Student: What is the target here, and what do we start from? I have two sequences.
Target sequence: MVLSDNYDLLVERLGLSVNVEAATNEVTAPMPGLILEVLVEVGQEVTGGTPLLVLEAMKMENVLKADGEGTVKAIRVSKGDAVDKRQLLIEME
Starting binder sequence: DVQLQESGGGLVQAGGSLRLSCAASGSIFSYYYIGWWRQAPGKEREFVARIDNNGGTTLADSVKGRFTISIDSAENTLALQMNRLKPEDTAVYYCFAIDDVRYWGQGTQVTVSS

Tutor: The target is a biotin/lipoyl-containing protein from Bacteroidota, possibly one domain of a longer chain. Proteins of this family typically carry their cofactor on a lysine. The binder is a nanobody, and residues in both chains are numbered sequentially along the sequences shown, not by an antibody scheme. Everything we discuss, structures and outcomes alike, is computed; no assay stands behind any of it.

Student: What does the site look like to the starting binder?

Tutor: It is a patch of strands and loops with mixed chemistry. The target's Glu37 and Glu61 are acidic, its Lys65 is basic, and its Pro51, Val54 and Val63 are greasy. In the model, the binder's third loop (CDR3) does much of the work. Its Arg102 pairs with both glutamates, its Asp100 pairs with Lys65, and its Ile98 packs against Pro51 and Val63. From the first loop (CDR1), Tyr32 and Tyr33 lean on Pro51. The framework's Trp104 hydrogen-bonds to Glu61.

Student: The first design is V101I+R102F, both in CDR3. Val101 only grazes the target's Glu61 and Val63, while Arg102 has salt bridges to Glu37 and Glu61, packing on Val54 and a backbone bond to Glu61. Could these edits give the binder a tighter hold on the target?

Tutor: No, a much looser hold is predicted, so the starting design stays the running best. The model finds no reliable placement for the new side chains. A likely reason is that Phe102 has no charge to offer the two glutamates, though V101I changes at the same time.

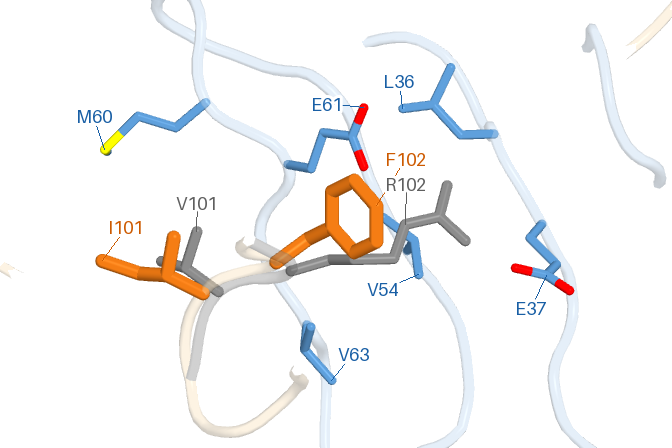
R102F and V101I laid onto the earlier design's pose, old side chains gray and new ones orange, with target residues including Glu37, Val54 and Glu61 in blue. Only one of the repeated predictions is pictured each time, with dashes for its possible hydrogen bonds; only those that persist from model to model count as bonds in the text.

Student: Next is I98Y+D100I, again in CDR3. Ile98 packs on the target's Pro51 and Val63. Asp100 has a backbone-to-backbone bond with Val63 and a salt bridge with Lys65. Is the pair expected to be affinity-enhancing or affinity-reducing?

Tutor: Expected to be strongly reducing, and neither edit is kept. No trustworthy pose emerges, so the new contacts are unknown. Perhaps Ile100 hurts by putting a greasy side chain where a negative one faced Lys65, but the pair can't be separated.

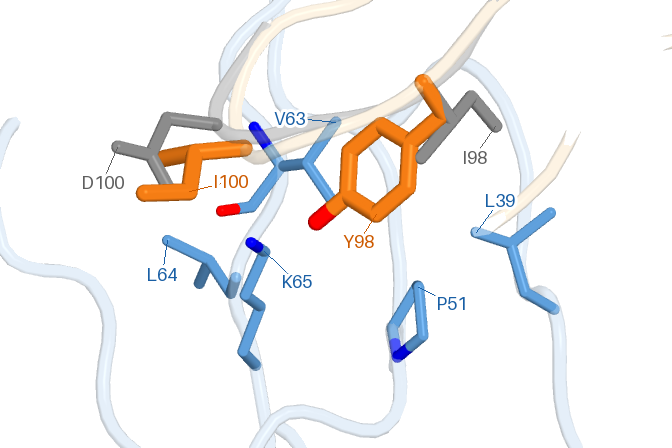
I98Y and D100I laid onto the earlier design's pose, near the target's Pro51, Val63 and Lys65.

Student: Then Y33W+I98P+D100G. In CDR1, Tyr33 packs on the target's Pro51; in CDR3, Ile98 and Asp100 have the contacts we just named. Is this variant a predicted improvement over the running best for binding the target?

Tutor: No, it's a large step backward in the predictions, and the starting design still leads. The model can't place the altered loops with confidence. Proline is stiff and glycine is flexible, so together they may disturb the shape of CDR3. That is an inference, and Y33W could share the blame.

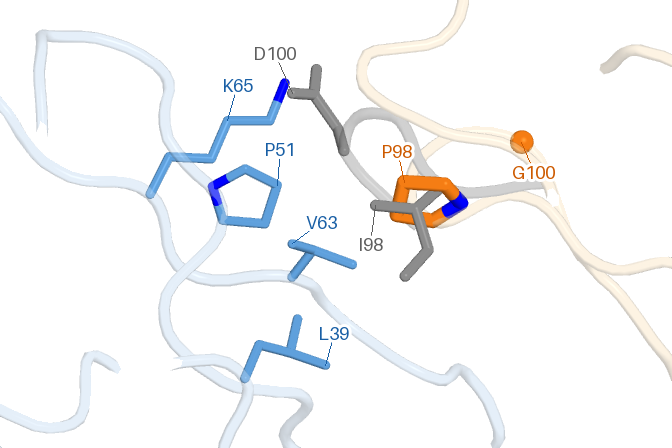
I98P and D100G laid onto the earlier design's pose, near the target's Leu39, Pro51, Val63 and Lys65.

Student: Now D99N+R102I in CDR3. Asp99 lightly brushes the target's Val63 and Lys65, and Arg102 still holds Glu37 and Glu61 while packing on Val54. For binding to the target, is this predicted to be an upgrade or a downgrade?

Tutor: A steep downgrade, by prediction, so both edits are dropped. Again there is no dependable pose to read. Ile102 could suit a greasy neighbor like Val54, but it can't pair with the acids, which probably matters more here.

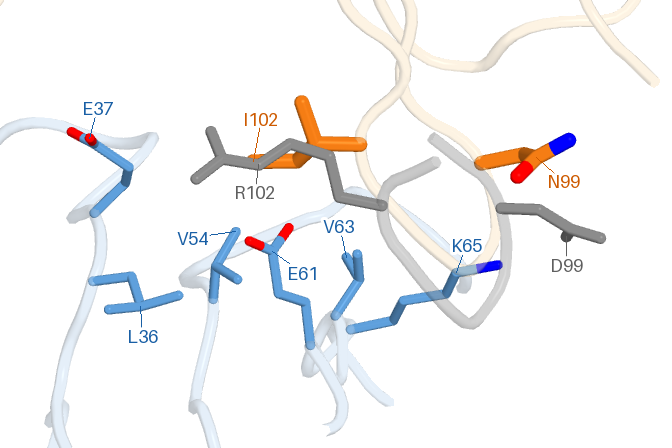
R102I and D99N, with target residues including Glu37, Val54, Glu61 and Lys65.

Student: What about D100N+V101Y+R102L? Asp100 bonds to the target's Val63 and pairs with Lys65, Val101 grazes Glu61 and Val63, and Arg102 has its usual salt bridges. Could the trio give a tighter hold on the target?

Tutor: No, the predicted hold is far looser, and the running best is unchanged. The modelled interface is too uncertain to list new contacts. Asn100 and Leu102 both remove a charge that had an opposite partner on the target, a plausible cause, though the three edits can't be judged singly.

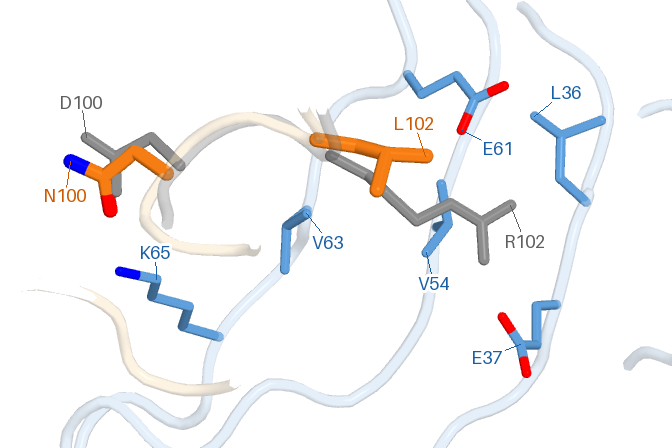
R102L and D100N laid onto the earlier design's pose, with target residues including Glu37, Glu61, Val63 and Lys65.

Student: The next design joins two loops: Y32D+D99L. In CDR1, Tyr32 packs on the target's Gly49, Thr50 and Pro51 and hydrogen-bonds to Thr50. In CDR3, Asp99 makes only light contact with Val63 and Lys65. Is the pair expected to be affinity-enhancing or affinity-reducing?

Tutor: Expected to be enhancing, by a plain margin. Both edits are carried forward as the new running best. Asp32 now forms a salt bridge with the target's Lys65 and still packs on Pro51. Leu99 bonds to Lys65 through its backbone, and Val101 gains packing on Glu61, while Asp100 loses its salt bridge with Lys65. The negative charge of Asp32 beside a lysine is a likely help, but the two edits came together.

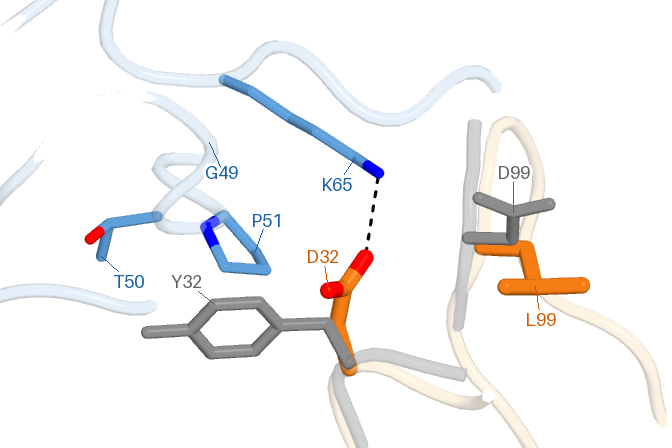
Y32D and D99L, with the target's Gly49, Thr50, Pro51 and Lys65.

Student: From that new base comes Y33M+I98M. Tyr33 now packs on the target's Leu39 and Pro51, and Ile98 on Pro51 and Val63. Is this variant a predicted improvement over the running best?

Tutor: No, it's on par in the predictions, so neither methionine is adopted. Met33 keeps Pro51 but loses Leu39, while Met98 keeps its old partners and picks up Leu39. Asp100 also regains its salt bridge with Lys65. Methionine is greasy and flexible, which may be why it can stand in at both places.

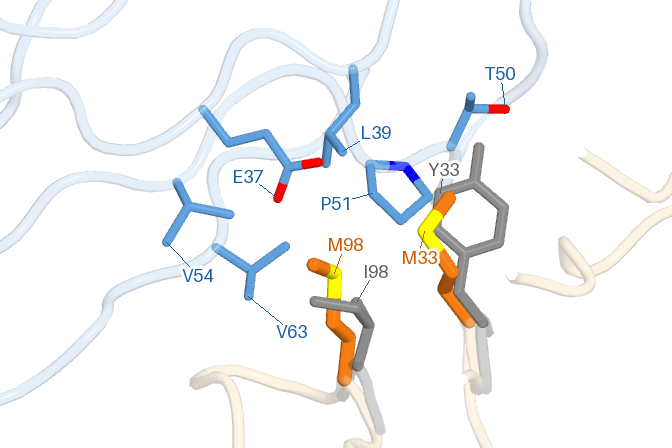
I98M and Y33M, with target residues including Leu39, Pro51 and Val63.

Student: Now F29D+I98M. Phe29 is in CDR1 and has no steady contact with the target; Ile98 packs on Pro51 and Val63. For target binding, would the model call this an upgrade or a downgrade?

Tutor: A severe downgrade, as predicted, and both edits are set aside. Asp29 still has no steady target contact. Met98 reaches Leu39 and Val63 but gives up Pro51. Trading an aromatic ring for a charge may unsettle the loop itself, though the contacts don't prove it.

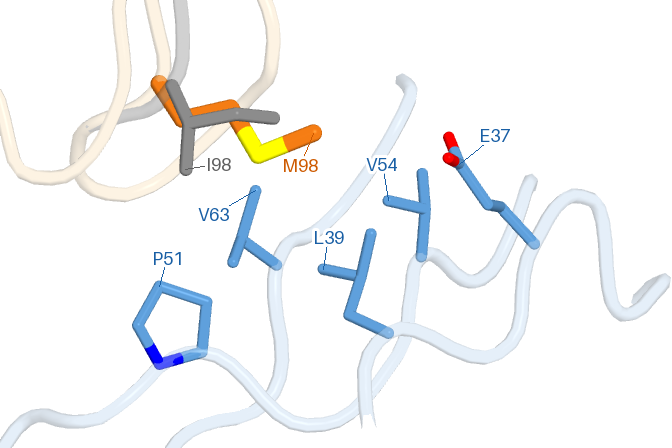
I98M, with the target's Glu37, Leu39, Pro51, Val54 and Val63.

Student: Y31F+I98M is next. Tyr31 in CDR1 has no steady target contact either, and Ile98 is as before. Could this design get a tighter hold on the target?

Tutor: No, a much looser hold is predicted, and the running best stands. Neither new side chain can be placed with confidence. Y31F only removes a hydroxyl, and the contacts offer no explanation for so large a drop.

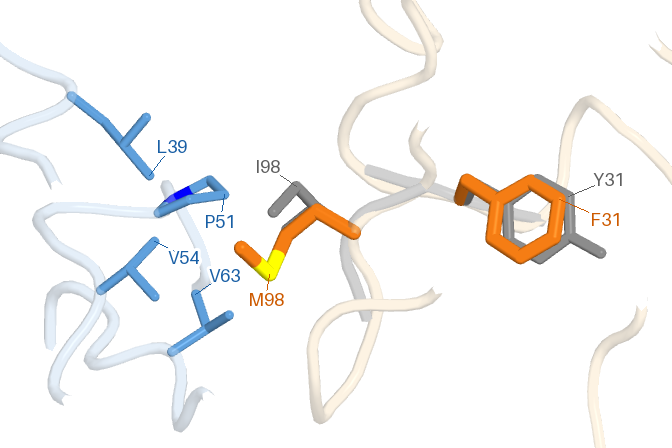
I98M and Y31F laid onto the earlier design's pose, near the target's Leu39, Pro51, Val54 and Val63.

Student: Let's move to the second loop (CDR2) as well, with R50Y+L99R+D100A. Arg50's side chain hydrogen-bonds to the backbone of the target's Leu39. Leu99 bonds to Lys65 through its backbone, and Asp100 has its backbone bond with Val63. Is the trio expected to be affinity-enhancing or affinity-reducing?

Tutor: Expected to be sharply reducing, so nothing is carried forward. The pose is too unsure to give new contacts. Tyr50 lacks arginine's charge and may not replace its bond to Leu39, but three edits changed at once and no single one can be blamed.

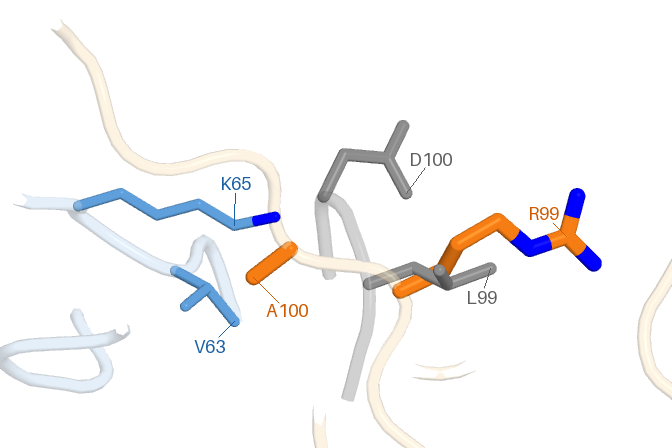
D100A and L99R laid onto the earlier design's pose, near the target's Val63 and Lys65.

Student: The same three positions change differently in R50N+L99D+D100L. The old contacts are the ones just listed: Arg50 to the target's Leu39, Leu99 to Lys65 and Asp100 to Val63. Is this a predicted improvement over the running best?

Tutor: No, it's a major step backward, according to the predictions, and the running best remains. Once more, no firm binding pose comes out. Asn50 is shorter than arginine and uncharged, so it may fail to reach Leu39. That remains a guess with all three edits mixed.

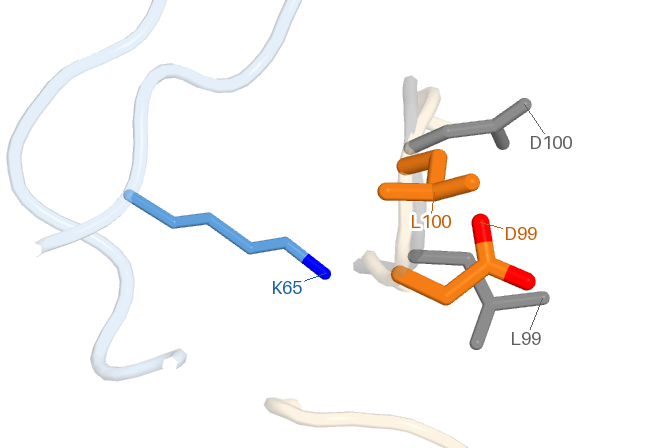
D100L and L99D laid onto the earlier design's pose, near the target's Lys65.

Student: Then I98T+L99E+D100E, all in CDR3. Ile98 packs on the target's Pro51 and Val63, Leu99 bonds to Lys65 by its backbone, and Asp100 to Val63 by its backbone. Is it predicted to be an upgrade or a downgrade for target binding?

Tutor: A heavy downgrade in the model's ranking, so these edits are rejected. Yet many contacts survive: both backbone bonds remain, and Glu100 even pairs with Lys65. Thr98 keeps Val63 but loses Pro51, perhaps because it is smaller and more polar than isoleucine. That loss alone hardly explains the size of the drop.

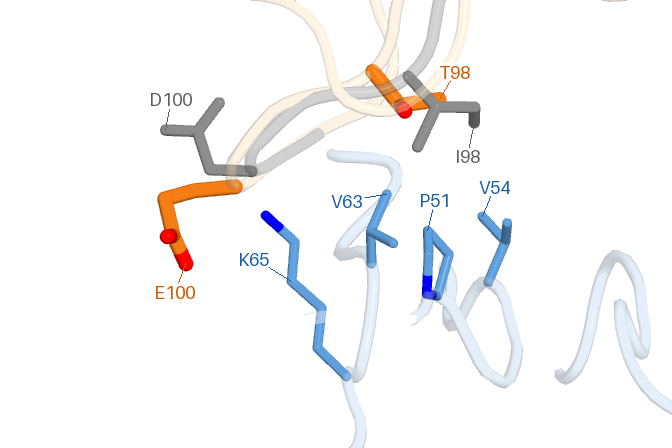
D100E and I98T, with the target's Pro51, Val54, Val63 and Lys65.

Student: Y33M+G56L+I98M brings back the two methionines and adds a CDR2 edit. Tyr33 packs on the target's Leu39 and Pro51, Ile98 on Pro51 and Val63, and Gly56 has no steady target contact. Could this give a tighter hold on the target?

Tutor: Yes, a tighter hold is predicted, and all three edits join the running best. Met33 keeps both partners, Met98 adds Leu39, and Leu56 just reaches Gln44. Elsewhere, Arg50 packs on Leu39, Asp32 packs on Lys65 and Asn53 hydrogen-bonds to Thr50, while the framework's Glu44 loses a salt bridge with Lys79. The methionines without G56L came out level, so Leu56 probably supplies the gain, perhaps by adding greasy surface where glycine had none.

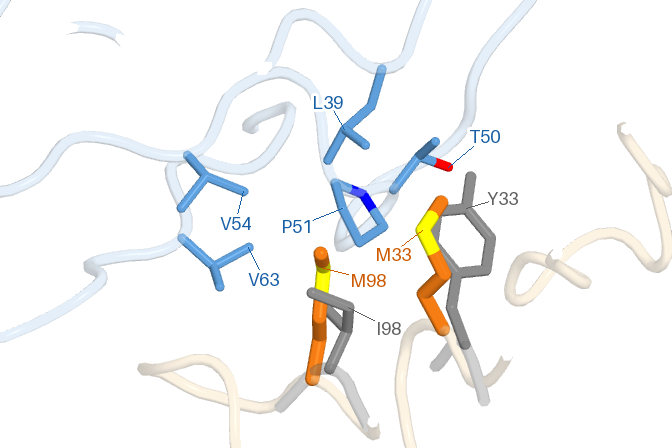
I98M and Y33M, with the target's Leu39, Thr50, Pro51, Val54 and Val63.

Student: Now Y31F+I34T, both in CDR1. Neither Tyr31 nor Ile34 has a steady contact with the target. Is the pair expected to be affinity-enhancing or affinity-reducing?

Tutor: Expected to be enhancing, again plainly, and both edits are carried forward. Phe31 and Thr34 still don't touch the target steadily, so the contacts don't explain the gain. Y31F also appeared in a far weaker prediction alongside I98M, so its effect may depend on its company.

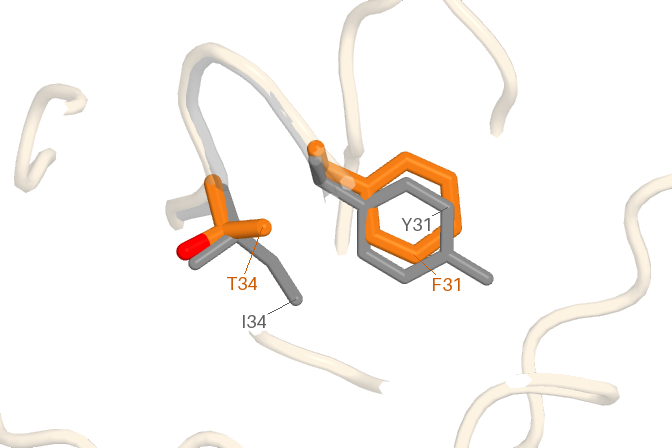
Y31F and I34T, with no target residue close enough to be drawn.

Student: Next, N54S+M98L. In CDR2, Asn54 hydrogen-bonds to the target's Thr47 and Thr50; in CDR3, Met98 packs on Leu39, Pro51 and Val63. Is this variant a predicted improvement over the running best?

Tutor: No, it's a clear step backward in the predictions, though not among the largest, and the running best holds. Ser54 has no steady target contact, neighboring Asn53 loses its bond to Thr50, and Leu98 loses Leu39. Serine is shorter than asparagine, which could account for the missing bonds, but M98L may contribute too.

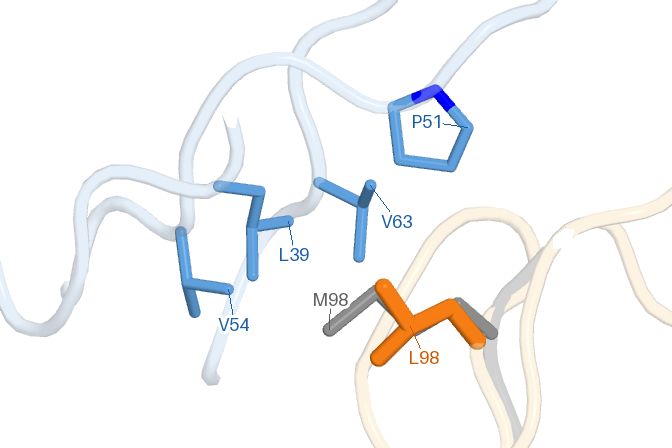
M98L, with the target's Leu39, Pro51, Val54 and Val63.

Student: What of R50I+L56T+V101D? Arg50 now has a salt bridge with the target's Glu37 besides bonding to and packing on Leu39. Leu56 packs on Gln44, and Val101 on Met60 and Glu61. Is that a predicted upgrade or downgrade for binding the target?

Tutor: A drastic downgrade, on the model's account, and none of the three is kept. The new contacts can't be read reliably. Ile50 drops a positive charge facing Glu37, and Asp101 puts a negative one near Glu61, so charge is a reasonable suspect.

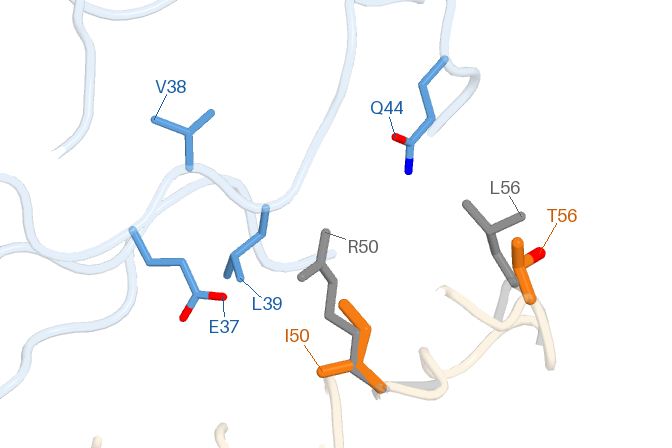
R50I and L56T laid onto the earlier design's pose, near the target's Glu37, Val38, Leu39 and Gln44.

Student: R50I returns in R50I+D52S+N53L, all in CDR2. Arg50 has the contacts you just heard, Asp52 grazes the target's Gln44 and Thr50, and Asn53 hydrogen-bonds to Thr50. Could this trio tighten the hold on the target?

Tutor: No, the hold is predicted to be much looser, so the running best is untouched. No convincing pose is found. Ile50 and Leu53 are greasy replacements for side chains with polar or charged partners, a likely problem, though the edits aren't tested apart.

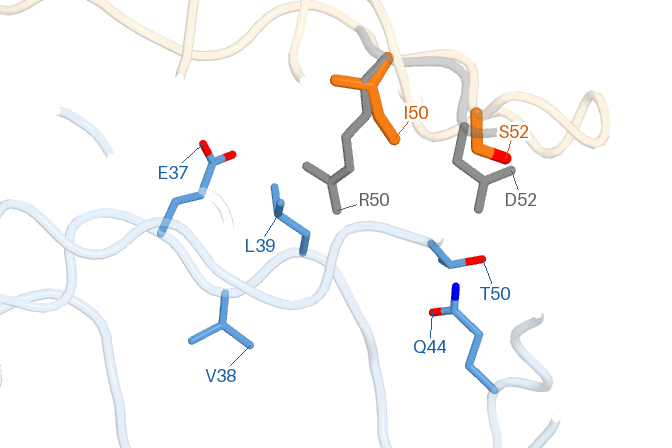
R50I and D52S laid onto the earlier design's pose, with target residues including Glu37, Leu39, Gln44 and Thr50.

Student: And N53Y+R102H? Asn53 bonds to the target's Thr50, while Arg102 pairs with Glu37 and Glu61, packs on Val54 and Glu61, and shares a backbone bond with Glu61. Is this expected to be affinity-enhancing or affinity-reducing?

Tutor: Expected to be severely reducing, and both edits are discarded. The model offers no settled pose. Histidine is shorter than arginine and usually mostly uncharged, so it may serve the two glutamates poorly; N53Y may also matter.

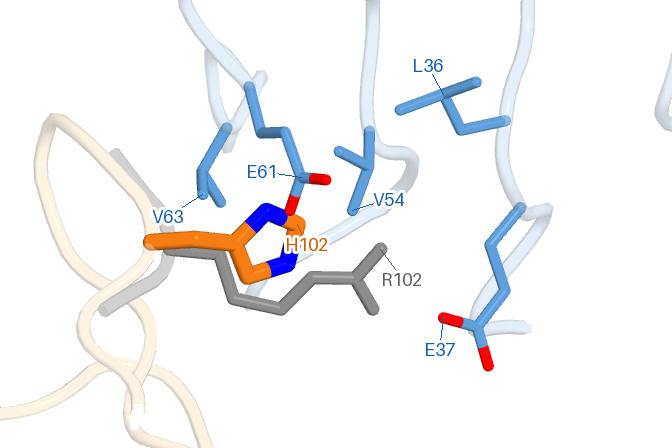
R102H laid onto the earlier design's pose, near the target's Leu36, Glu37, Val54, Glu61 and Val63.

Student: So which design ends up on top?

Tutor: The one that took in Y31F+I34T, which also carries Y32D, Y33M, G56L, I98M and D99L. It is predicted to be far better than the start, with a confidently modelled interface.
Final binder sequence: DVQLQESGGGLVQAGGSLRLSCAASGSIFSFDMTGWWRQAPGKEREFVARIDNNGLTTLADSVKGRFTISIDSAENTLALQMNRLKPEDTAVYYCFAMLDVRYWGQGTQVTVSS

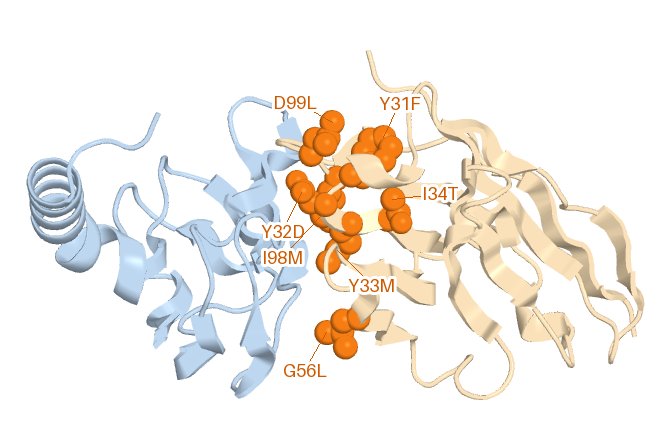
The whole final complex, target pale blue and binder pale orange, with the side chains that differ from the start as orange spheres.

Student: What does this target want from a binder, then?

Tutor: The predictions favor matching its charges first. Near the target's Glu37 and Glu61 they favor long, positive side chains: Arg102 and Arg50. Every design replacing either one fell far behind, though always with other edits alongside. Near Lys65 they favor a negative side chain, as with Asp32 and Asp100. Every change at position 100 also fared badly in company, even D100E, which kept the charge.

Student: And the greasy and polar parts?

Tutor: Against Leu39, Pro51 and Val63, the predictions favor a flexible, greasy side chain at position 98. Methionine sits there in the best design, isoleucine served well earlier, and the designs with tyrosine, proline, threonine or leucine there all lost ground. Position 33 accepts tyrosine or methionine. Leu56 looks helpful beside Gln44, and Asn53 and Asn54 suit the polar Thr47 and Thr50. Leu99 is best left alone, since charged replacements appeared only in failing groups, and so is Val101, which packs on Met60 and Glu61. Trp104's bond to Glu61 was never tested by an edit.

Student: What should I avoid?

Tutor: Avoid removing the arginines, adding negative charge beside the glutamates, or putting proline or glycine into CDR3. Be careful, too, with CDR1 residues that don't touch the target: F29D came with a large predicted loss and Y31F+I34T with a gain, and contacts explain neither.